The target is a thioesterase from Gammaproteobacteria: MDAERAERILQRLNASNRNTLMETIGISYTAVGEDFLEARMEIGPVVHQPMGILHGGASAALAESVGSAASALQLDLDRQFAVGMALDIQHLKSVRSGAVTARAEAIHLGRSTHLWDIRLRDEQDRTIAVSRLSMMVLDRSD

The starting binder is a nanobody, numbered sequentially along its chain: QVQLVESGGGLVQVGGSLRLSCVVSGSIFSLAVIGWYRQAPGKRREMVADILISGKAFYAGSVKGRFTISRDNAKKTSYLQMNNVKPEDTGVYYCRLRGSRTYWGQGTQVTVSS

A model of the two together, with the target as the first chain:
């Protein structure tokens, strides 16, 4: 993958966030490679829970978004698509401000199932959550 | 082989300016997010700024409006322009390259004297 292709992928992914949950909570895609995708989300009132720390559900939405987009990049979307099957997330650290970076790395890219390992980190590179996302790969009908 | 070499650190007076450089050897520079991080004595390394392959930049709140990150893909170099420096900007500044793998430079010391 060259830099021009990587930039086009990120631009297209970020453009597709228009009028979605990702736009509303401020998710943007920041880096891509052959088997990984990264996204970033700023921490502010939109994603706070009542005690003023990052909402665990916002972290889950970030994990789901980056893993789902990563699966889509692995597919021929004219012939296939992927849907979320299961997400788990373990919240390890609270964070109040700054930004969260989520990185999805492929564990398994099978014909019918993708499994992603997703690590969420704060601006001090501390792991604040770990997640796994399984995706079901489906064929489009003729 | 990928190597990152920072330069431009040193002593600077409060309110002064300093420009750090990070030269990257290898072809991966243009594919990567380039960041500057800093570590003060007794503290964890923290993000200062990141710059994407598109040129879009992100800054830690403590440096926003004072520091500017840039990249020159032809020279495989990232710059951190530090303006209006404060005592809390003292630390070792590291260049970080994030692509398929993460690479760190050796660091360059910045000391802000009053």
């Amino acid at each position: 993958m060259d830099a021009e292709r990587a930039e086009r992928i990120l631009q297209r992914l970020n453009a597709s966030n228009r009028n979605t949950l990702m736009e509303t909570i401020g998710i943007s895609y920041t880096a891509v490679g052959e088997d990984f995708l990264e996204a970033r989300m700023e921490i502010g009132p939109v994603v706070h829970q009542p005690m003023g720390i990052l909402h665990g559900g916002a972290s889950a939405a970030l994990a789901e978004s980056v893993g789902s987009a990563a699966s889509a990049l692995q597919l021929d979307l004219d012939r296939q698509f992927a849907v979320g099957m299961a997400l788990d997330i373990q919240h390890l650290k609270s964070v109040r401000s700054g930004a969260v970076t989520a990185r999805a790395e492929a564990i398994h890219l099978g014909r019918s199932t993708h499994l992603w390992d997703i690590r969420l980190r704060d601006e001090q590179d501390r792991t604040i959550a770990v997640s796994r996302l399984s995706m079901m790969v489906l064929d489009r009908s003729d | 082989q990928v190597q990152l070499v920072e330069s431009g650190g040193g002593l600077v007076q409060v309110g002064g300016s300093l420009r750090l450089s990070c030269v990257v050897s290898g072809s991966i520079f243009s594919l990567a997010v380039i960041g500057w991080y800093r570590q003060a004595p007794g503290k964890r390394r923290e993000m200062v700024a990141d710059i994407l392959i598109s040129g879009k930049a992100f800054y830690a709140g403590s440096v926003k409006g004072r520091f500017t990150i840039s990249r020159d893909n032809a020279k495989k170099t990232s710059y951190l322009q530090m303006n209006n420096v404060k005592p809390e900007d003292t630390g070792v500044y590291y260049c970080r390259l994030r692509g398929s793998r993460t690479y760190w430079g050796q660091g360059t010391q910045v000391t802000v004297s009053s």

Every structure and every effect on binding described here is a computer prediction, not a measurement.

## Design 1: positions 30 and 54

We apply p.Ser30Phe and p.Ser54Arg to the starting nanobody, our baseline, and it ranks far worse. Binder Ser30 in CDR1 grazes target Ala3, and Ser54 in CDR2 rests against target Glu7. After the edits, no reliable binding arrangement emerges. Larger side chains may crowd this target helix, though we cannot separate the two effects.

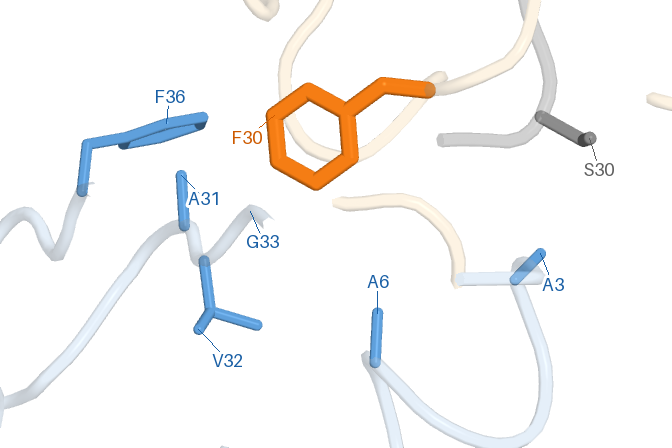
The p.Ser30Phe edit, overlaid on the earlier pose near target Ala3 and Ala6, with the old side chain gray, the new one orange and target residues blue. Only one of the repeated predictions is pictured each time, with dashes for its possible hydrogen bonds; a bond that most other predictions lack is treated as absent in the text.

## Design 2: position 58

On its own, p.Phe58Leu is predicted to impair binding severely. In the baseline, this CDR2 phenylalanine lies against target Arg40; with leucine, the binder's placement becomes uncertain. An aromatic ring offers arginine a broad, flat face, which leucine probably cannot replace.

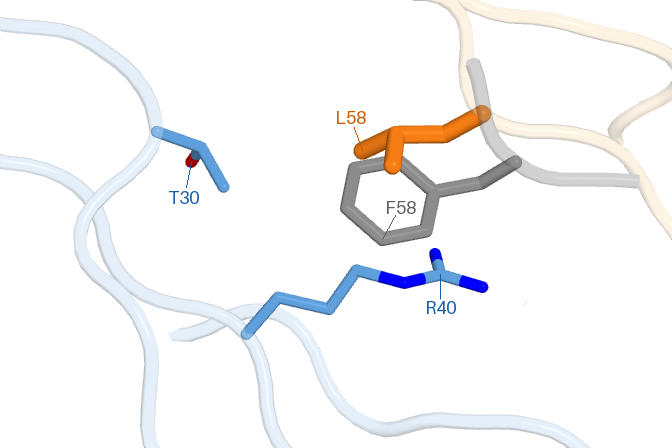
The p.Phe58Leu edit with target Thr30 and Arg40.

## Design 3: position 53

With p.Ile53Thr, the modelled interface deteriorates sharply. Binder Ile53, in CDR2, nestles against Ala6 and Glu7 on the target helix, whereas the threonine version has no dependable pose. Threonine is shorter and more polar, so the loss likely reflects poorer hydrophobic packing.

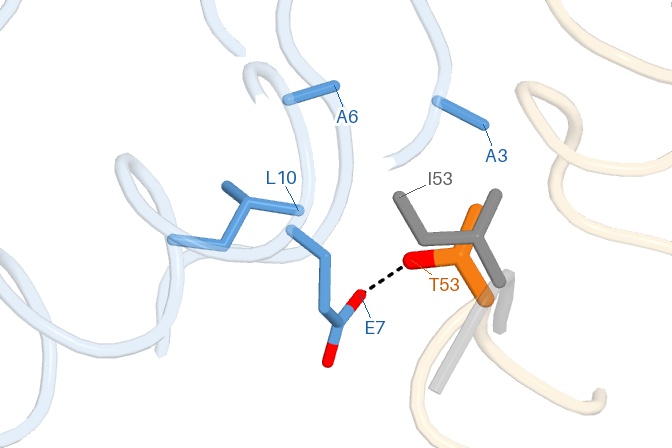
The p.Ile53Thr edit with target Ala3, Ala6, Glu7 and Leu10.

## Design 4: positions 30, 33 and 52

Combining p.Ser30Gly, p.Val33Leu and p.Leu52Ala gives a design far inferior by the score. In the baseline, Ser30 skims target Ala3, CDR1 Val33 brushes target Thr30 and Ala31, and CDR2 Leu52 sits against that same threonine. The variant cannot be placed confidently. Enlarging one side chain and shrinking another may spoil the fit over this target strand.

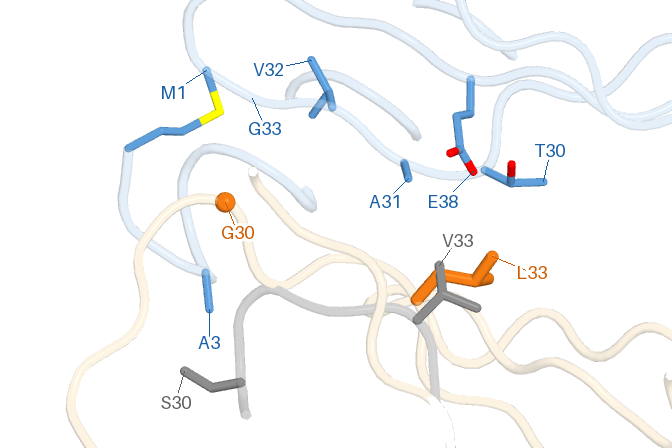
The p.Val33Leu and p.Ser30Gly edits with target Ala3, Thr30 and Ala31.

## Design 5: positions 33, 52 and 100

Next come p.Val33Ile, p.Leu52Tyr and p.Ser100Glu, which together rank much worse. The first two add bulk where the binder meets target Thr30. The third puts a charge on CDR3 Ser100, which makes a backbone hydrogen bond to target Arg103. No trustworthy pose remains, and any of the three could be responsible.

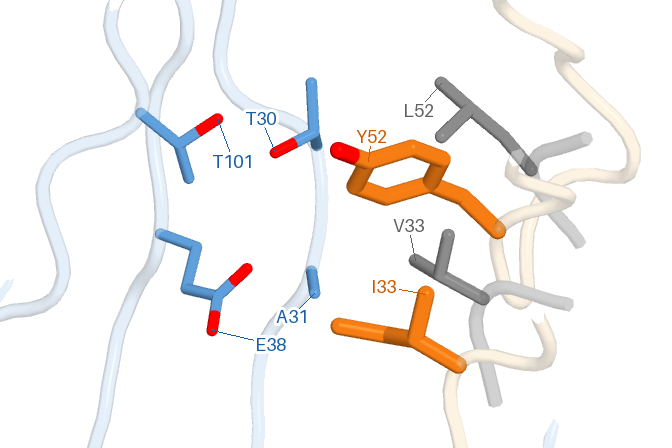
The p.Leu52Tyr and p.Val33Ile edits with target Thr30, Ala31 and Glu38.

## Design 6: positions 30, 53 and 54

The set p.Ser30Ala, p.Ile53Thr and p.Ser54Tyr is predicted to impair binding greatly. All three original residues face the target helix carrying Ala3, Ala6 and Glu7, and the new design finds no convincing position. Thr53 is already damaging alone, so we learn only that the other edits do not rescue it.

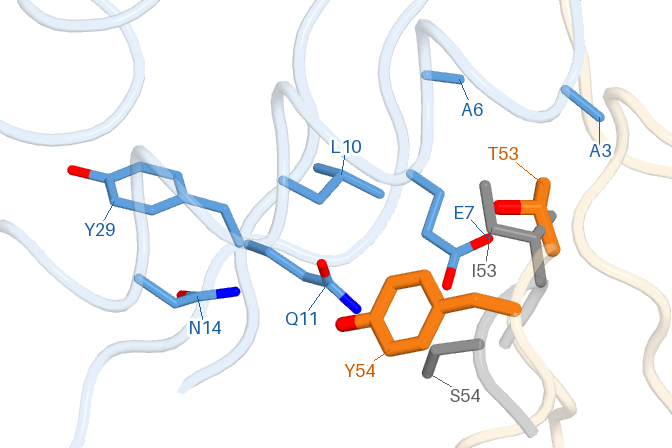
The p.Ser54Tyr and p.Ile53Thr edits with target Ala6, Glu7 and Leu10.

## Design 7: positions 30, 31 and 52

With p.Ser30Ala, p.Leu31Asn and p.Leu52Val, the ranking is essentially unchanged. Binder Ala30 now settles against target Ala3. In CDR1, Asn31 trades leucine's packing against target Asp2 and Ala3 for a hydrogen bond to the backbone of target Met1. Val52 still meets target Thr30. These spots seem to allow some variation, although gains and losses could be cancelling. We keep the baseline.

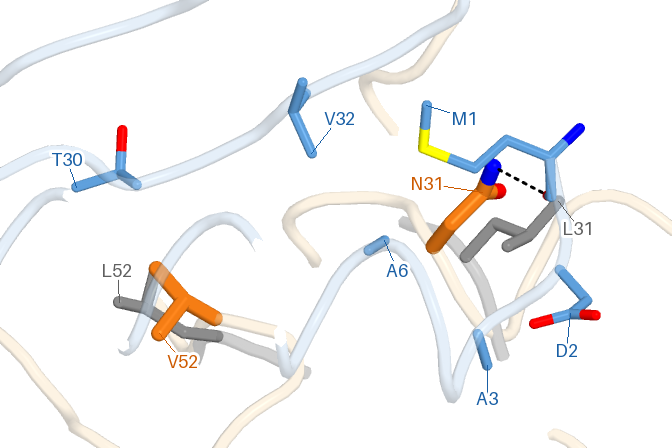
The p.Leu31Asn and p.Leu52Val edits with target Met1, Asp2, Ala3 and Thr30.

## Design 8: positions 99 and 100

Under p.Gly99Ile and p.Ser100Gln, the modelled interface deteriorates badly. Both original CDR3 residues make backbone hydrogen bonds to target Arg103, while the variant has no credible pose. Such bonds depend on loop shape, and replacing flexible glycine with branched isoleucine may distort it. Glutamine could contribute too.

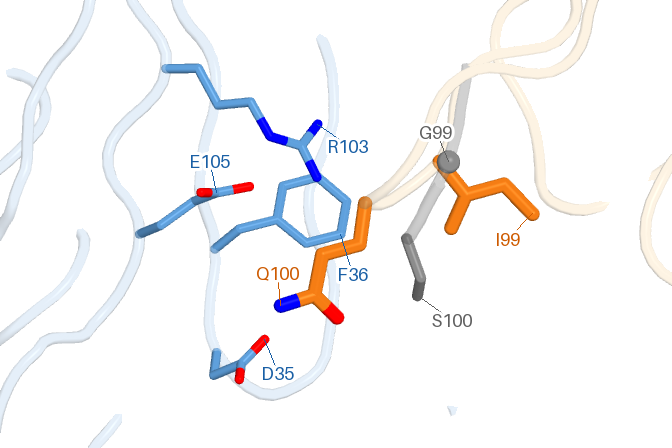
The p.Ser100Gln and p.Gly99Ile edits, overlaid on the earlier pose, with target Asp35, Phe36 and Arg103.

## Design 9: positions 28 and 32

The pair p.Ile28Thr and p.Ala32Ser ranks better and becomes the baseline. Neither CDR1 position touches the target consistently, before or after. Elsewhere, binder Ile53 gains contact with target Leu10. The more polar residues may subtly reposition the loops, but that is an inference.

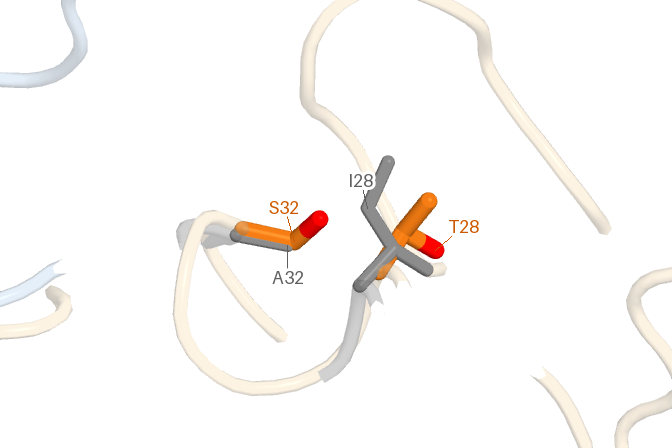
The p.Ile28Thr and p.Ala32Ser edits, with no target residue close enough to draw.

## Design 10: positions 28, 33 and 52

Now p.Thr28Ile, p.Val33Pro and p.Leu52Ala prove far inferior by the score. The first restores a residue with no stable target contact. The others alter the binder's coverage of target Thr30 and Ala31, and the pose becomes unreliable. Proline constrains the backbone and alanine removes packing surface, so either could disturb this patch.

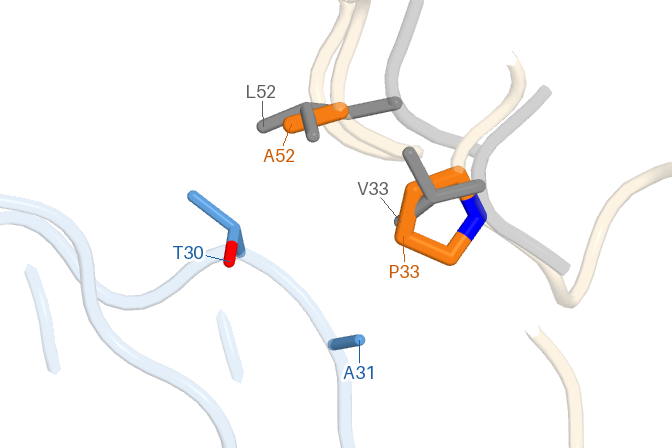
The p.Val33Pro and p.Leu52Ala edits with target Thr30 and Ala31.

## Design 11: positions 30, 31 and 34

Together, p.Ser30Gly, p.Leu31Ile and p.Ile34Val are predicted to improve binding, and all three CDR1 edits join the baseline. Gly30 grazes target Ala3 as serine did, Ile31 keeps the packing against target Asp2 and Ala3, and position 34 still has no lasting contact. Binder Ile53 actually loses touch with target Leu10, so that contact seems dispensable. The contacts do not explain this gain.

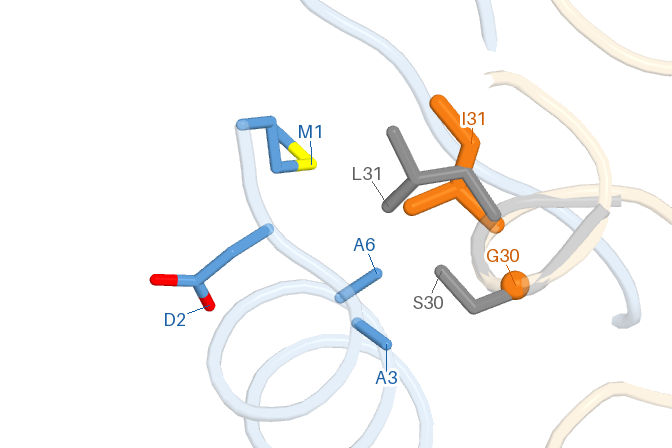
The p.Leu31Ile and p.Ser30Gly edits with target Met1, Asp2, Ala3 and Ala6.

## Design 12: positions 30, 53 and 58

The combination of p.Gly30Ser, p.Ile53Ser and p.Phe58His ranks far worse, leaving no secure pose. Position 30 only skims target Ala3 in the baseline, but the other edits replace the hydrophobic residues against target Ala6, Glu7 and Arg40. Their greater polarity is a plausible cause, consistent with the sensitivity of both positions to single edits.

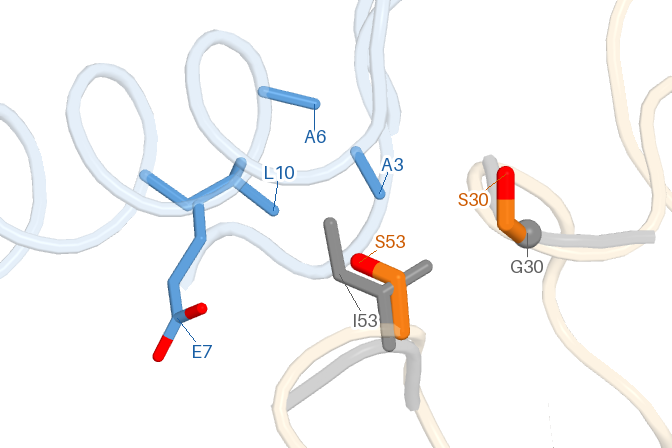
The p.Ile53Ser and p.Gly30Ser edits with target Ala3, Ala6, Glu7 and Leu10.

## Design 13: position 102

With p.Thr102Ser alone, the modelled interface improves, and we carry the edit forward. Neither residue at this CDR3 position makes a persistent target contact. Dropping a methyl group might help the loop settle, but the contacts offer no explanation.

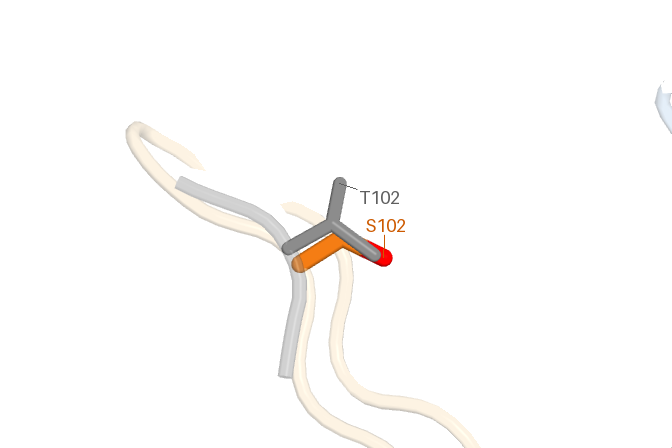
The p.Thr102Ser edit, with no target residue near enough to show.

## Design 14: positions 52 and 100

Introducing p.Leu52Met and p.Ser100Arg is predicted to impair binding substantially. Yet Met52 still lies against target Thr30, and Arg100 keeps the backbone hydrogen bond to target Arg103 while adding a salt bridge to target Asp35. These contacts do not account for the drop, and they remind us that an extra salt bridge need not mean a better design.

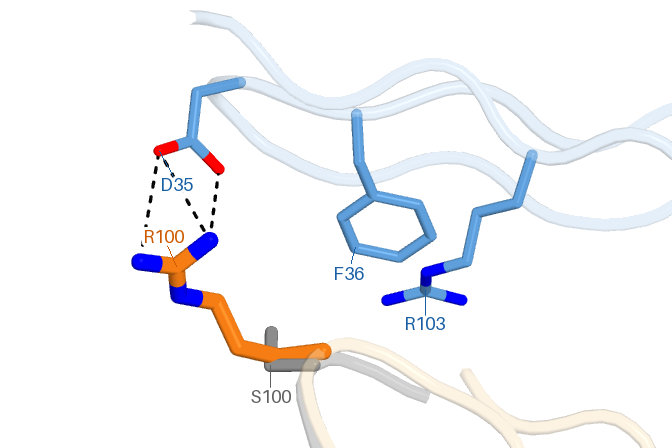
The p.Ser100Arg edit with target Asp35, Phe36 and Arg103.

## Design 15: position 98

The single edit p.Arg98Tyr ranks much worse. In the baseline, CDR3 Arg98 both leans on target Glu38 and forms a salt bridge with it; with tyrosine, no confident arrangement appears. Tyrosine supplies bulk without positive charge, suggesting that the charge pairing matters.

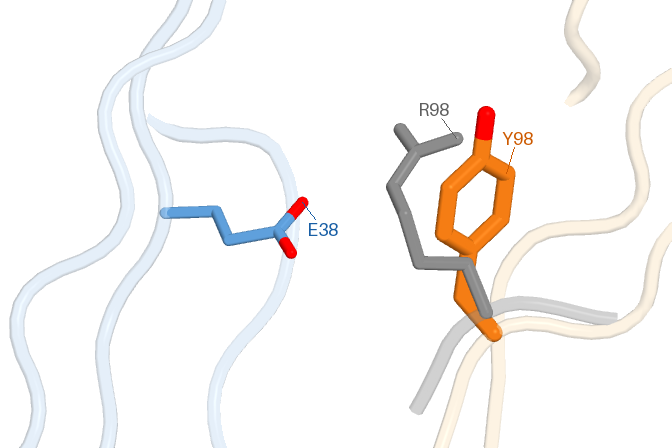
The p.Arg98Tyr edit, overlaid on the earlier pose, with target Glu38.

## What the predictions favor

The best overall is design 13, which ranks far better than the start and has a confidently predicted interface. It carries p.Ile28Thr, p.Ser30Gly, p.Leu31Ile, p.Ala32Ser, p.Ile34Val and p.Thr102Ser.

Its sequence is: QVQLVESGGGLVQVGGSLRLSCVVSGSTFGISVVGWYRQAPGKRREMVADILISGKAFYAGSVKGRFTISRDNAKKTSYLQMNNVKPEDTGVYYCRLRGSRSYWGQGTQVTVSS

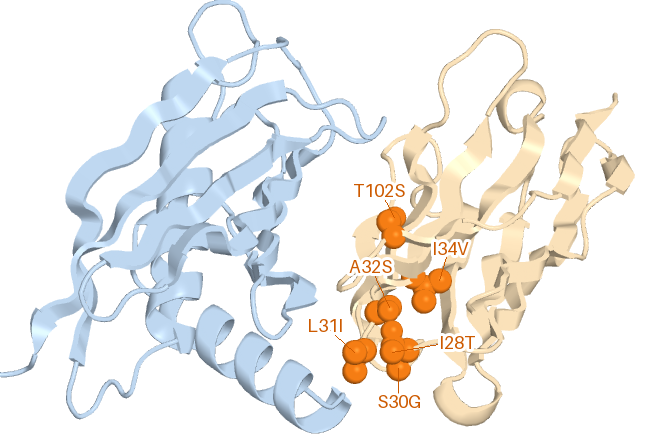
The final complex, with the target pale blue, the binder pale orange and side chains that differ from the start as orange spheres.

The predictions most clearly favor three binder side chains: hydrophobic Ile53 against target Ala6 and Glu7, aromatic Phe58 against target Arg40, and positive Arg98 paired with target Glu38.

Less directly, they favor a small residue at binder position 30, aliphatic residues at 31 and 52 facing target Ala3 and Thr30 respectively, and compact Gly99 and Ser100 beside target Arg103. Binder Arg96 forms a salt bridge with target Asp125, framework Met47 makes a backbone hydrogen bond with target Glu123, and framework Arg44 touches target Arg126 despite their like charges. None of these three is tested.

The predictions argue against weakening positions 53, 58 or 98. They also caution against replacing Val33 or enlarging residues 54, 99 and 100, though that evidence comes only from combined edits. The predicted gains come from modest changes in CDR1 and CDR3, mostly at positions with little or no target contact.